Student: The target is PTS glucose transporter subunit IIA.

Target sequence: MTVRVTAPLAGRVAPLSTVPDSVFAEQMLGSGVAIEPAAGRLDVVAPIPGSIAKLHPHAFVVVGDDGAGVLVHLGIDTVELGGTAFEVHAAEGDAVAAGDTVVTMDADVVRERGLPAVCPVVLMESEPDGTAEHAAGEVRPGDPLFTWDG

Starting minibinder: MSVEELLKEVKKEMEILGLNEGGRISRVLNFLFYPDPTTSEEWQEKARRDLKRILKMLKERRKKQ

Predicted structure:
């Protein structure tokens, strides 16, 4: 079955290879895209329906019914902010629909603190380059982002 | 191997390859895979599979160097 991943936040799509973190850039955690977030405070929503398996203010994983895990990582090294710039609206174990708000991100605060704001969105079970139909340009929450044929 | 043992091996291989820039890599791997008493058995099984795949990828990269 094809997993259809939707954009979890507003921004501009960029290749993972441009992310300044080799774990993401080398696709060690799977294939997908990155999103350079829009300015200001952004709702960050679930990119697939499922349950929240891991959740910190700066990153979360939703696992779908078929076992596919999508990691949304908000900025790079943003764990160092100790929750600053983020508001958490969900909990681990929560069932979510695609589009349900999980976190609010203030991308301006991330940038003011000197950290990269770019947000990798990856399908953790995929091989490198194993995702398709990558969106290009601007996206808003819920727009098609990429697919994976598991 | 346990999740903790696999994570240690992944971090070691990344350091050898020069992929551990300022500890950044350890932070995201710790978020995903650090053993936590509240972590479900399903997540731990997934974590072991993910880490084994990553470790295999890193070892193959080393062989090509």

Every structure and binding outcome here is computed rather than measured.

What does the mutant with binder changes V28I, I54M and L58V do to binding?

Tutor: Predicted binding is reduced. Binder V28 sits against target V23, F24 and L29, whereas I28 only grazes that area. Binder M54 gains contact with target L29, and V58 still meets target M28. The looser fit at 28 may be responsible, but the changes aren't separated.

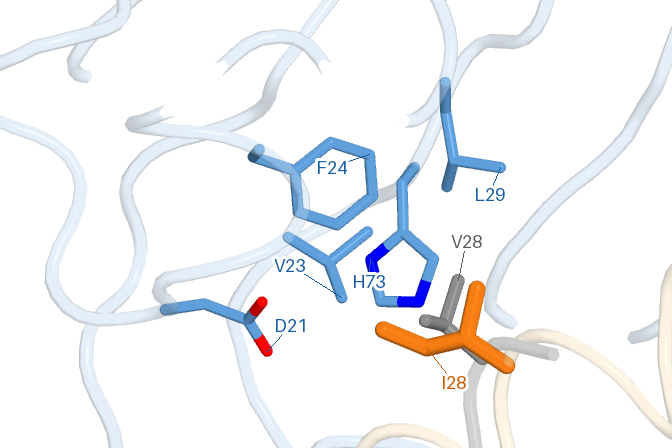
V28I beside target D21, V23, F24, L29 and H73, with the old side chain gray, the new one orange and target residues blue. The close-ups each come from a single predicted structure, whose polar contacts are dashed; only those that persist from model to model count as bonds in the text.

Student: I'm thinking about V28W on the starting design. Worth it?

Tutor: Probably not; binding is predicted to fall sharply. Tryptophan still touches target V23, F24 and L29, but binder R24 loses target D21, and binder R27 loses target D77 and V79. The bulky ring seems to displace its neighbours.

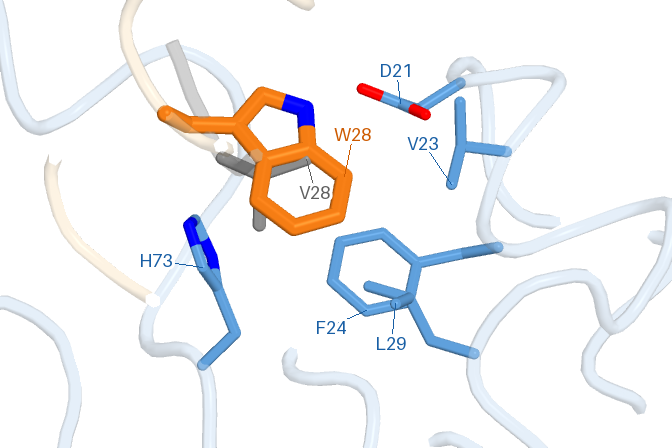
V28W among target D21, V23, F24, L29 and H73.

Student: Does L19Q improve complementarity at the interface?

Tutor: No, modelled binding worsens. In a binder loop, L19 rests on target M28 and hydrogen-bonds through its backbone to target S22. Glutamine exchanges both for a hydrogen bond to target E26, apparently too little compensation.

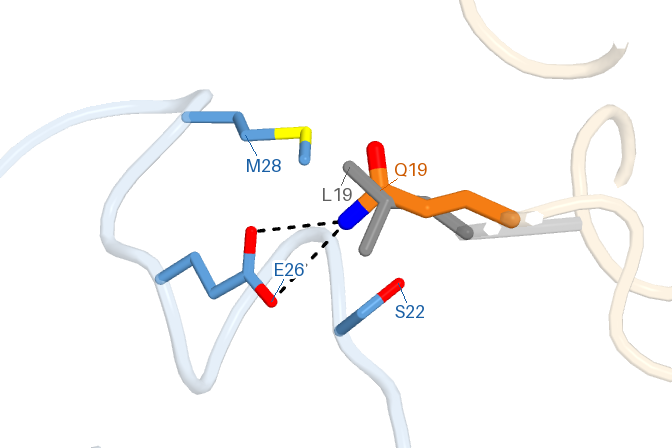
L19Q with target S22, E26 and M28.

Student: Do R24N, L29V and R53F together reduce the binder's affinity?

Tutor: Yes, predicted affinity drops a lot. Binder N24 hydrogen-bonds to target D77, but the salt bridges that binder R24 and R27 make to it are gone. Binder position 29 loses its faint contact, while F53 lies against target E125 and S126. Lost charge pairing is a plausible cause, though not isolated here.

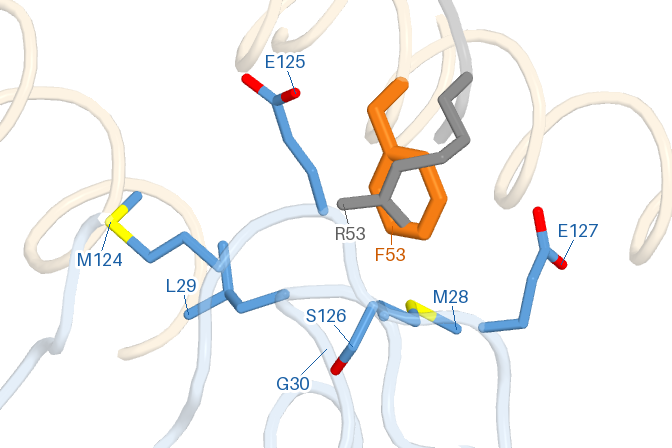
R53F near target M124, E125, S126 and E127.

Student: Does the R53Y mutant lose affinity?

Tutor: Yes, a large loss is predicted. Binder R53, in the third helix, only brushes target M124, S126 and E127, so its contacts don't explain this. The mutant can't be placed reliably on the target.

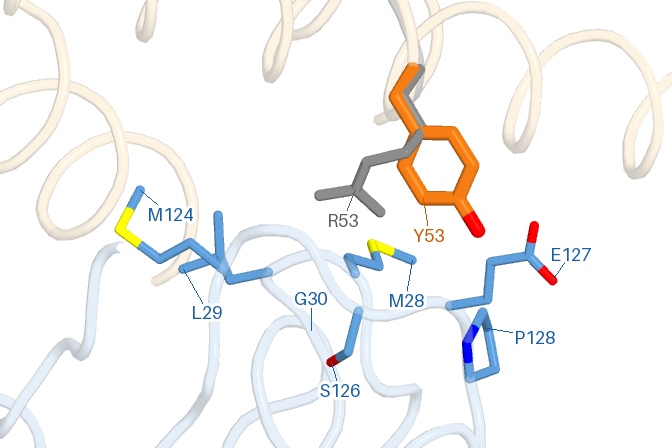
R53Y near target M124, S126, E127 and P128.

Student: Summarise the binding consequence of L32R.

Tutor: Much weaker predicted binding. Binder L32, in the second helix, nestles among target L29, L71 and M124, and arginine keeps only M124. This greasy patch probably offers a charge nothing in return for shedding water.

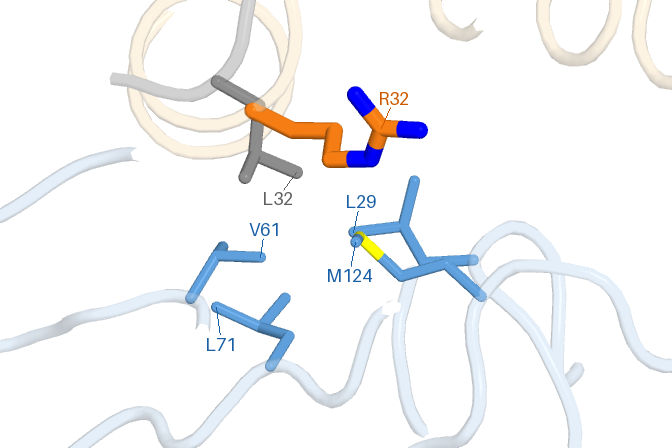
L32R with target L29, V61, L71 and M124.

Student: Is R24A worth making?

Tutor: Probably not; a steep fall in binding is expected. Binder R24 forms a salt bridge with target D77, touches D21 and hydrogen-bonds to the P20 backbone. Alanine holds none of these, and binder R27 also loses its bridge to D77. That suggests the long, positive side chain anchors this loop.

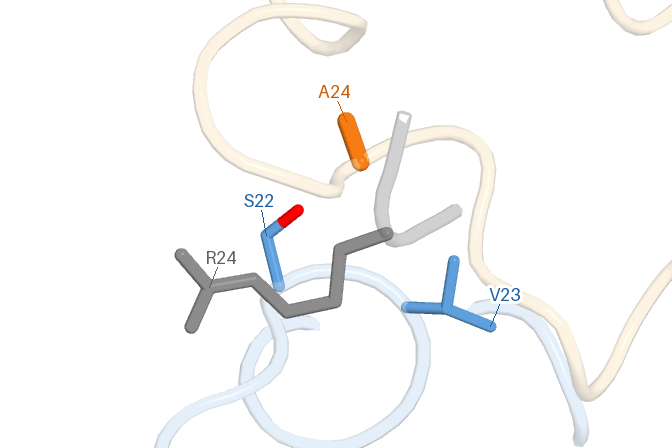
R24A with target S22 and V23, the old binder laid onto the new pose.

Student: Do K46S, R53L and M57L make a better fit?

Tutor: No, computed binding is far worse. They remove the side chains behind binder K46's salt bridge to target E125 and binder M57's contact with target P128. With no trustworthy bound arrangement, the new contacts are unknown. The starting design is still the running best.

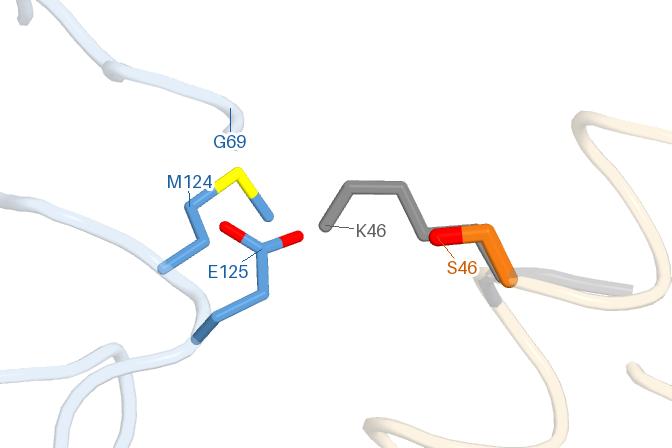
K46S with target G69, M124 and E125, the mutant laid onto the earlier design's pose.

Student: Does F31E reduce affinity?

Tutor: No, predicted affinity increases. Binder F31, in the second helix, lies against target K54, H56 and A59. Glutamate instead hydrogen-bonds to target H58 and H73, makes a backbone hydrogen bond to H56 and touches V79. Histidines can donate hydrogen bonds to a carboxylate, which probably suits this site better than a phenyl ring. Binder S26 also picks up target D21 and V23. This mutant becomes the running best.

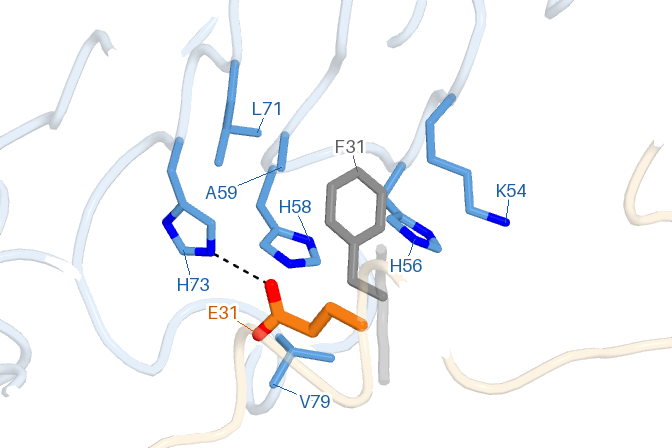
F31E among target K54, H56, H58, H73 and V79.

Student: With E31 in place, does adding M14E, L32R and K46P cost affinity?

Tutor: Yes, a great deal in the prediction, and no dependable pose emerges. In the running best, binder M14 touches target M28, binder L32 meets target L29 and L71, and binder K46 pairs with target E125. Two hydrophobic residues become charged and proline may disrupt the third helix, so any of them could contribute.

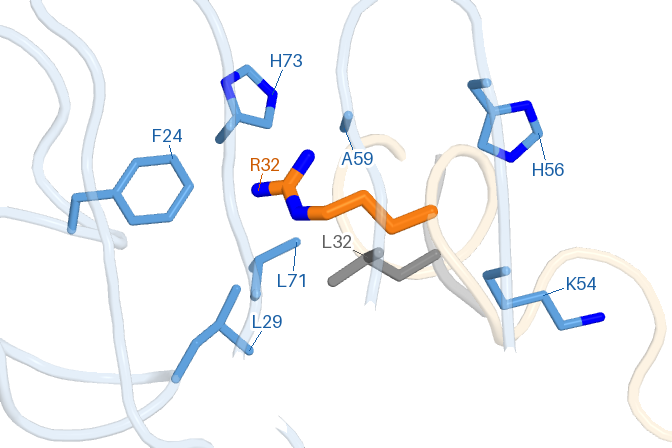
L32R near target F24, L29, H56 and L71.

Student: What is the consequence of L19M, R24E and V28I?

Tutor: Reduced binding is expected. Binder E24 puts a negative charge beside target D77, replacing a salt bridge with likely repulsion. Binder M19 loses the backbone bond to target S22, and I28 keeps target F24 but trades V23 and L29 for D21. Their separate costs are unknown.

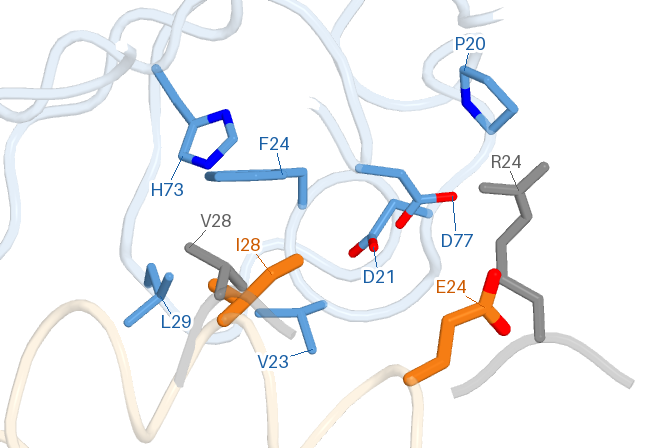
V28I and R24E with target D21, V23, F24, L29 and D77.

Student: How about V28W, now alongside E31?

Tutor: Probably not worth it; predicted binding falls heavily. The ring keeps valine's partners and adds target H73, but binder M14 leaves target M28, and binder L19 leaves target S22 and E26. Again, accommodating the bulk appears to cost contacts elsewhere.

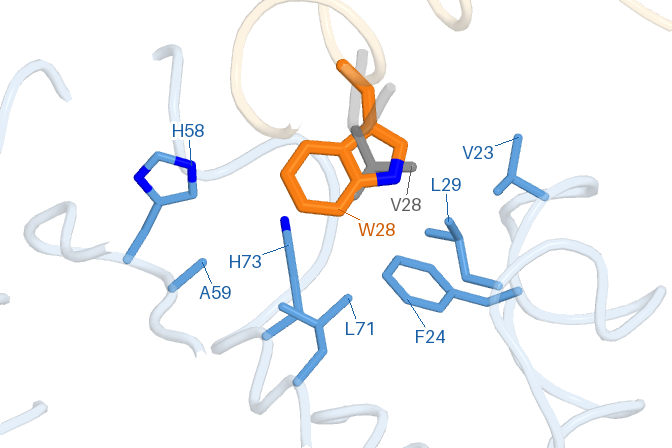
V28W among target V23, F24, L29 and H73.

Student: Do R27I, E31D and R53K improve complementarity?

Tutor: No, modelled binding worsens. Binder I27 lacks arginine's salt bridge to target E80 and only skims V79. The shorter D31 keeps its bonds to target H56 and H58 but misses H73. Binder K53 adds a hydrogen bond to the backbone of target S126, seemingly not enough to offset those losses.

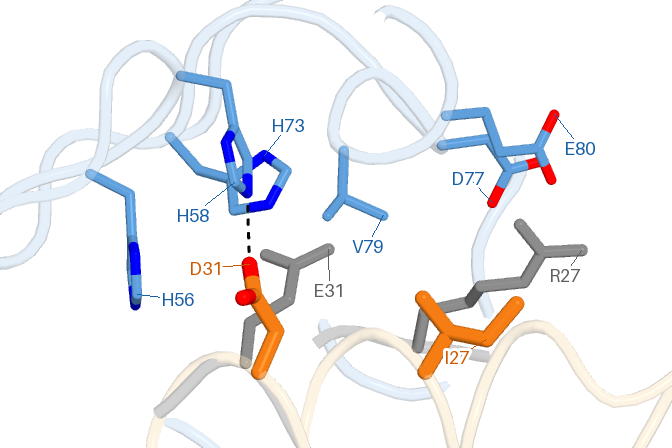
E31D and R27I with target H56, H58, H73, V79 and E80.

Student: Does R61H lower affinity?

Tutor: Yes, predicted affinity decreases. Binder R61, late in the third helix, forms a salt bridge with target E26. Histidine makes no lasting contact, probably because it is shorter and mostly uncharged.

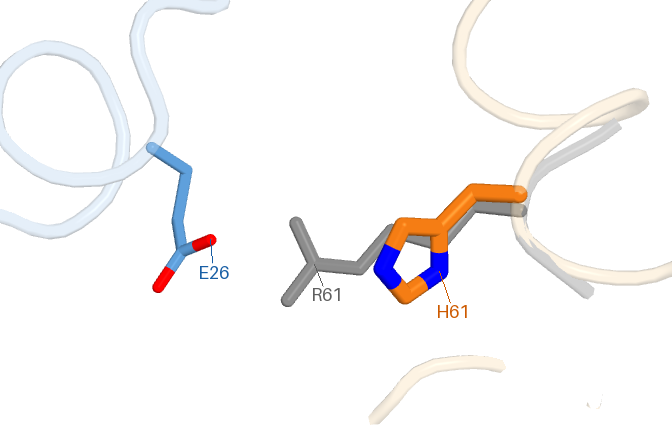
R61H with target E26.

Student: Does the mutant with R24K, D50M and R61K lose affinity?

Tutor: No, it is predicted to gain affinity. Binder D50 sits near target E125, acid against acid; methionine removes that pairing and settles against target L29 and E125. Nearby, binder R49 and R53 gain salt bridges to target E125 and E127, respectively. Binder K24 bridges to target E80 instead of D77, and K61 keeps target E26. Relief of repulsion is a tempting explanation, but D50M isn't tested alone. All three changes join F31E in the running best.

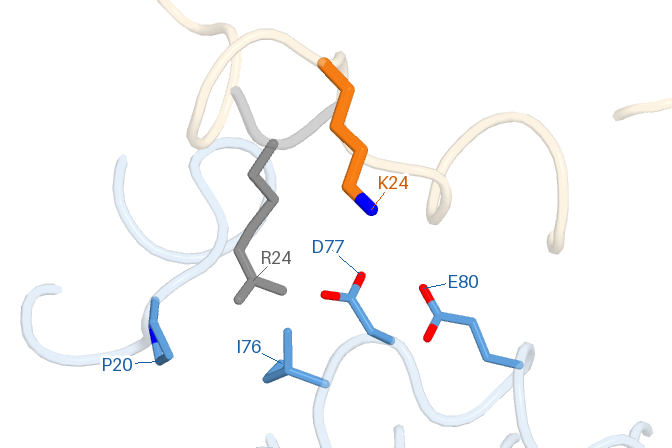
R24K with target P20, I76, D77 and E80.

Student: Sum up the effect of adding V28W, R53N and I54V.

Tutor: Weaker predicted binding. Binder W28 adds a hydrogen bond to target D21, but binder S26 loses target D21 and V23. Binder N53 gives up target E125, S126 and E127 for a bond to the backbone of target M28, while V54 still touches M28. Crowding and the lost salt bridge could both matter.

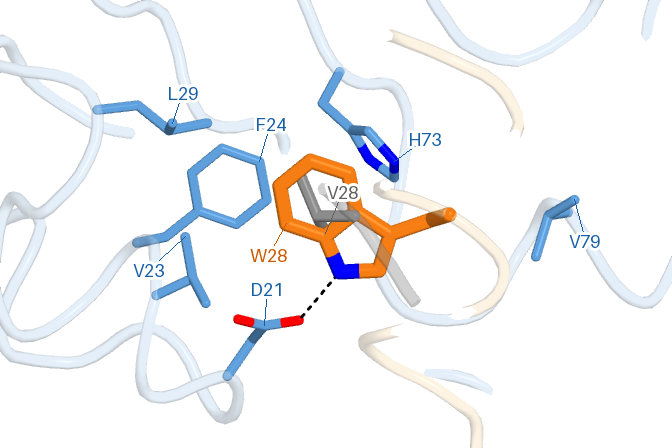
V28W among target D21, V23, F24 and L29.

Student: Which design comes out best overall?

Tutor: The one carrying R24K, F31E, D50M and R61K, with a confidently modelled interface and far better predicted binding than the start.

Its sequence: MSVEELLKEVKKEMEILGLNEGGKISRVLNELFYPDPTTSEEWQEKARRMLKRILKMLKEKRKKQ

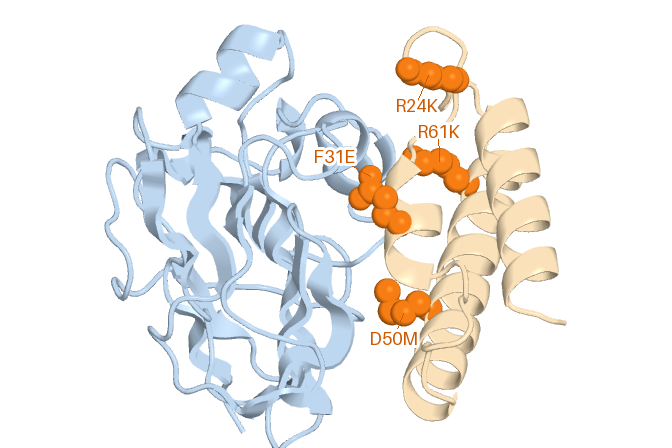
The whole final complex, target pale blue and binder pale orange, with side chains that differ from the start as orange spheres.

Student: So what does this target want from a binder?

Tutor: The predictions favor a hydrophobic centre with matched polar groups around it. Binder V28 covers target V23 and F24, binder L32 covers target L29 and L71, and binder M14, I54, M57 and L58 gather around target M28. Binder W43 also makes broad contact, though it is never varied. Glutamate at binder position 31 suits the target's histidines, and leucine is preferred to glutamine at 19.

Long, positive side chains at binder 24 and 27 face target D77 and E80, those at 46, 49 and 53 face target E125 and E127, and the one at 61 meets target E26. Methionine at binder 50 fits beside target L29 and E125, though its support comes from a combined change.

The predictions argue against tryptophan at binder 28, arginine at 32, and removing the positive charge at 24, 53 or 61. More tentatively, they discourage placing acids beside the target's own.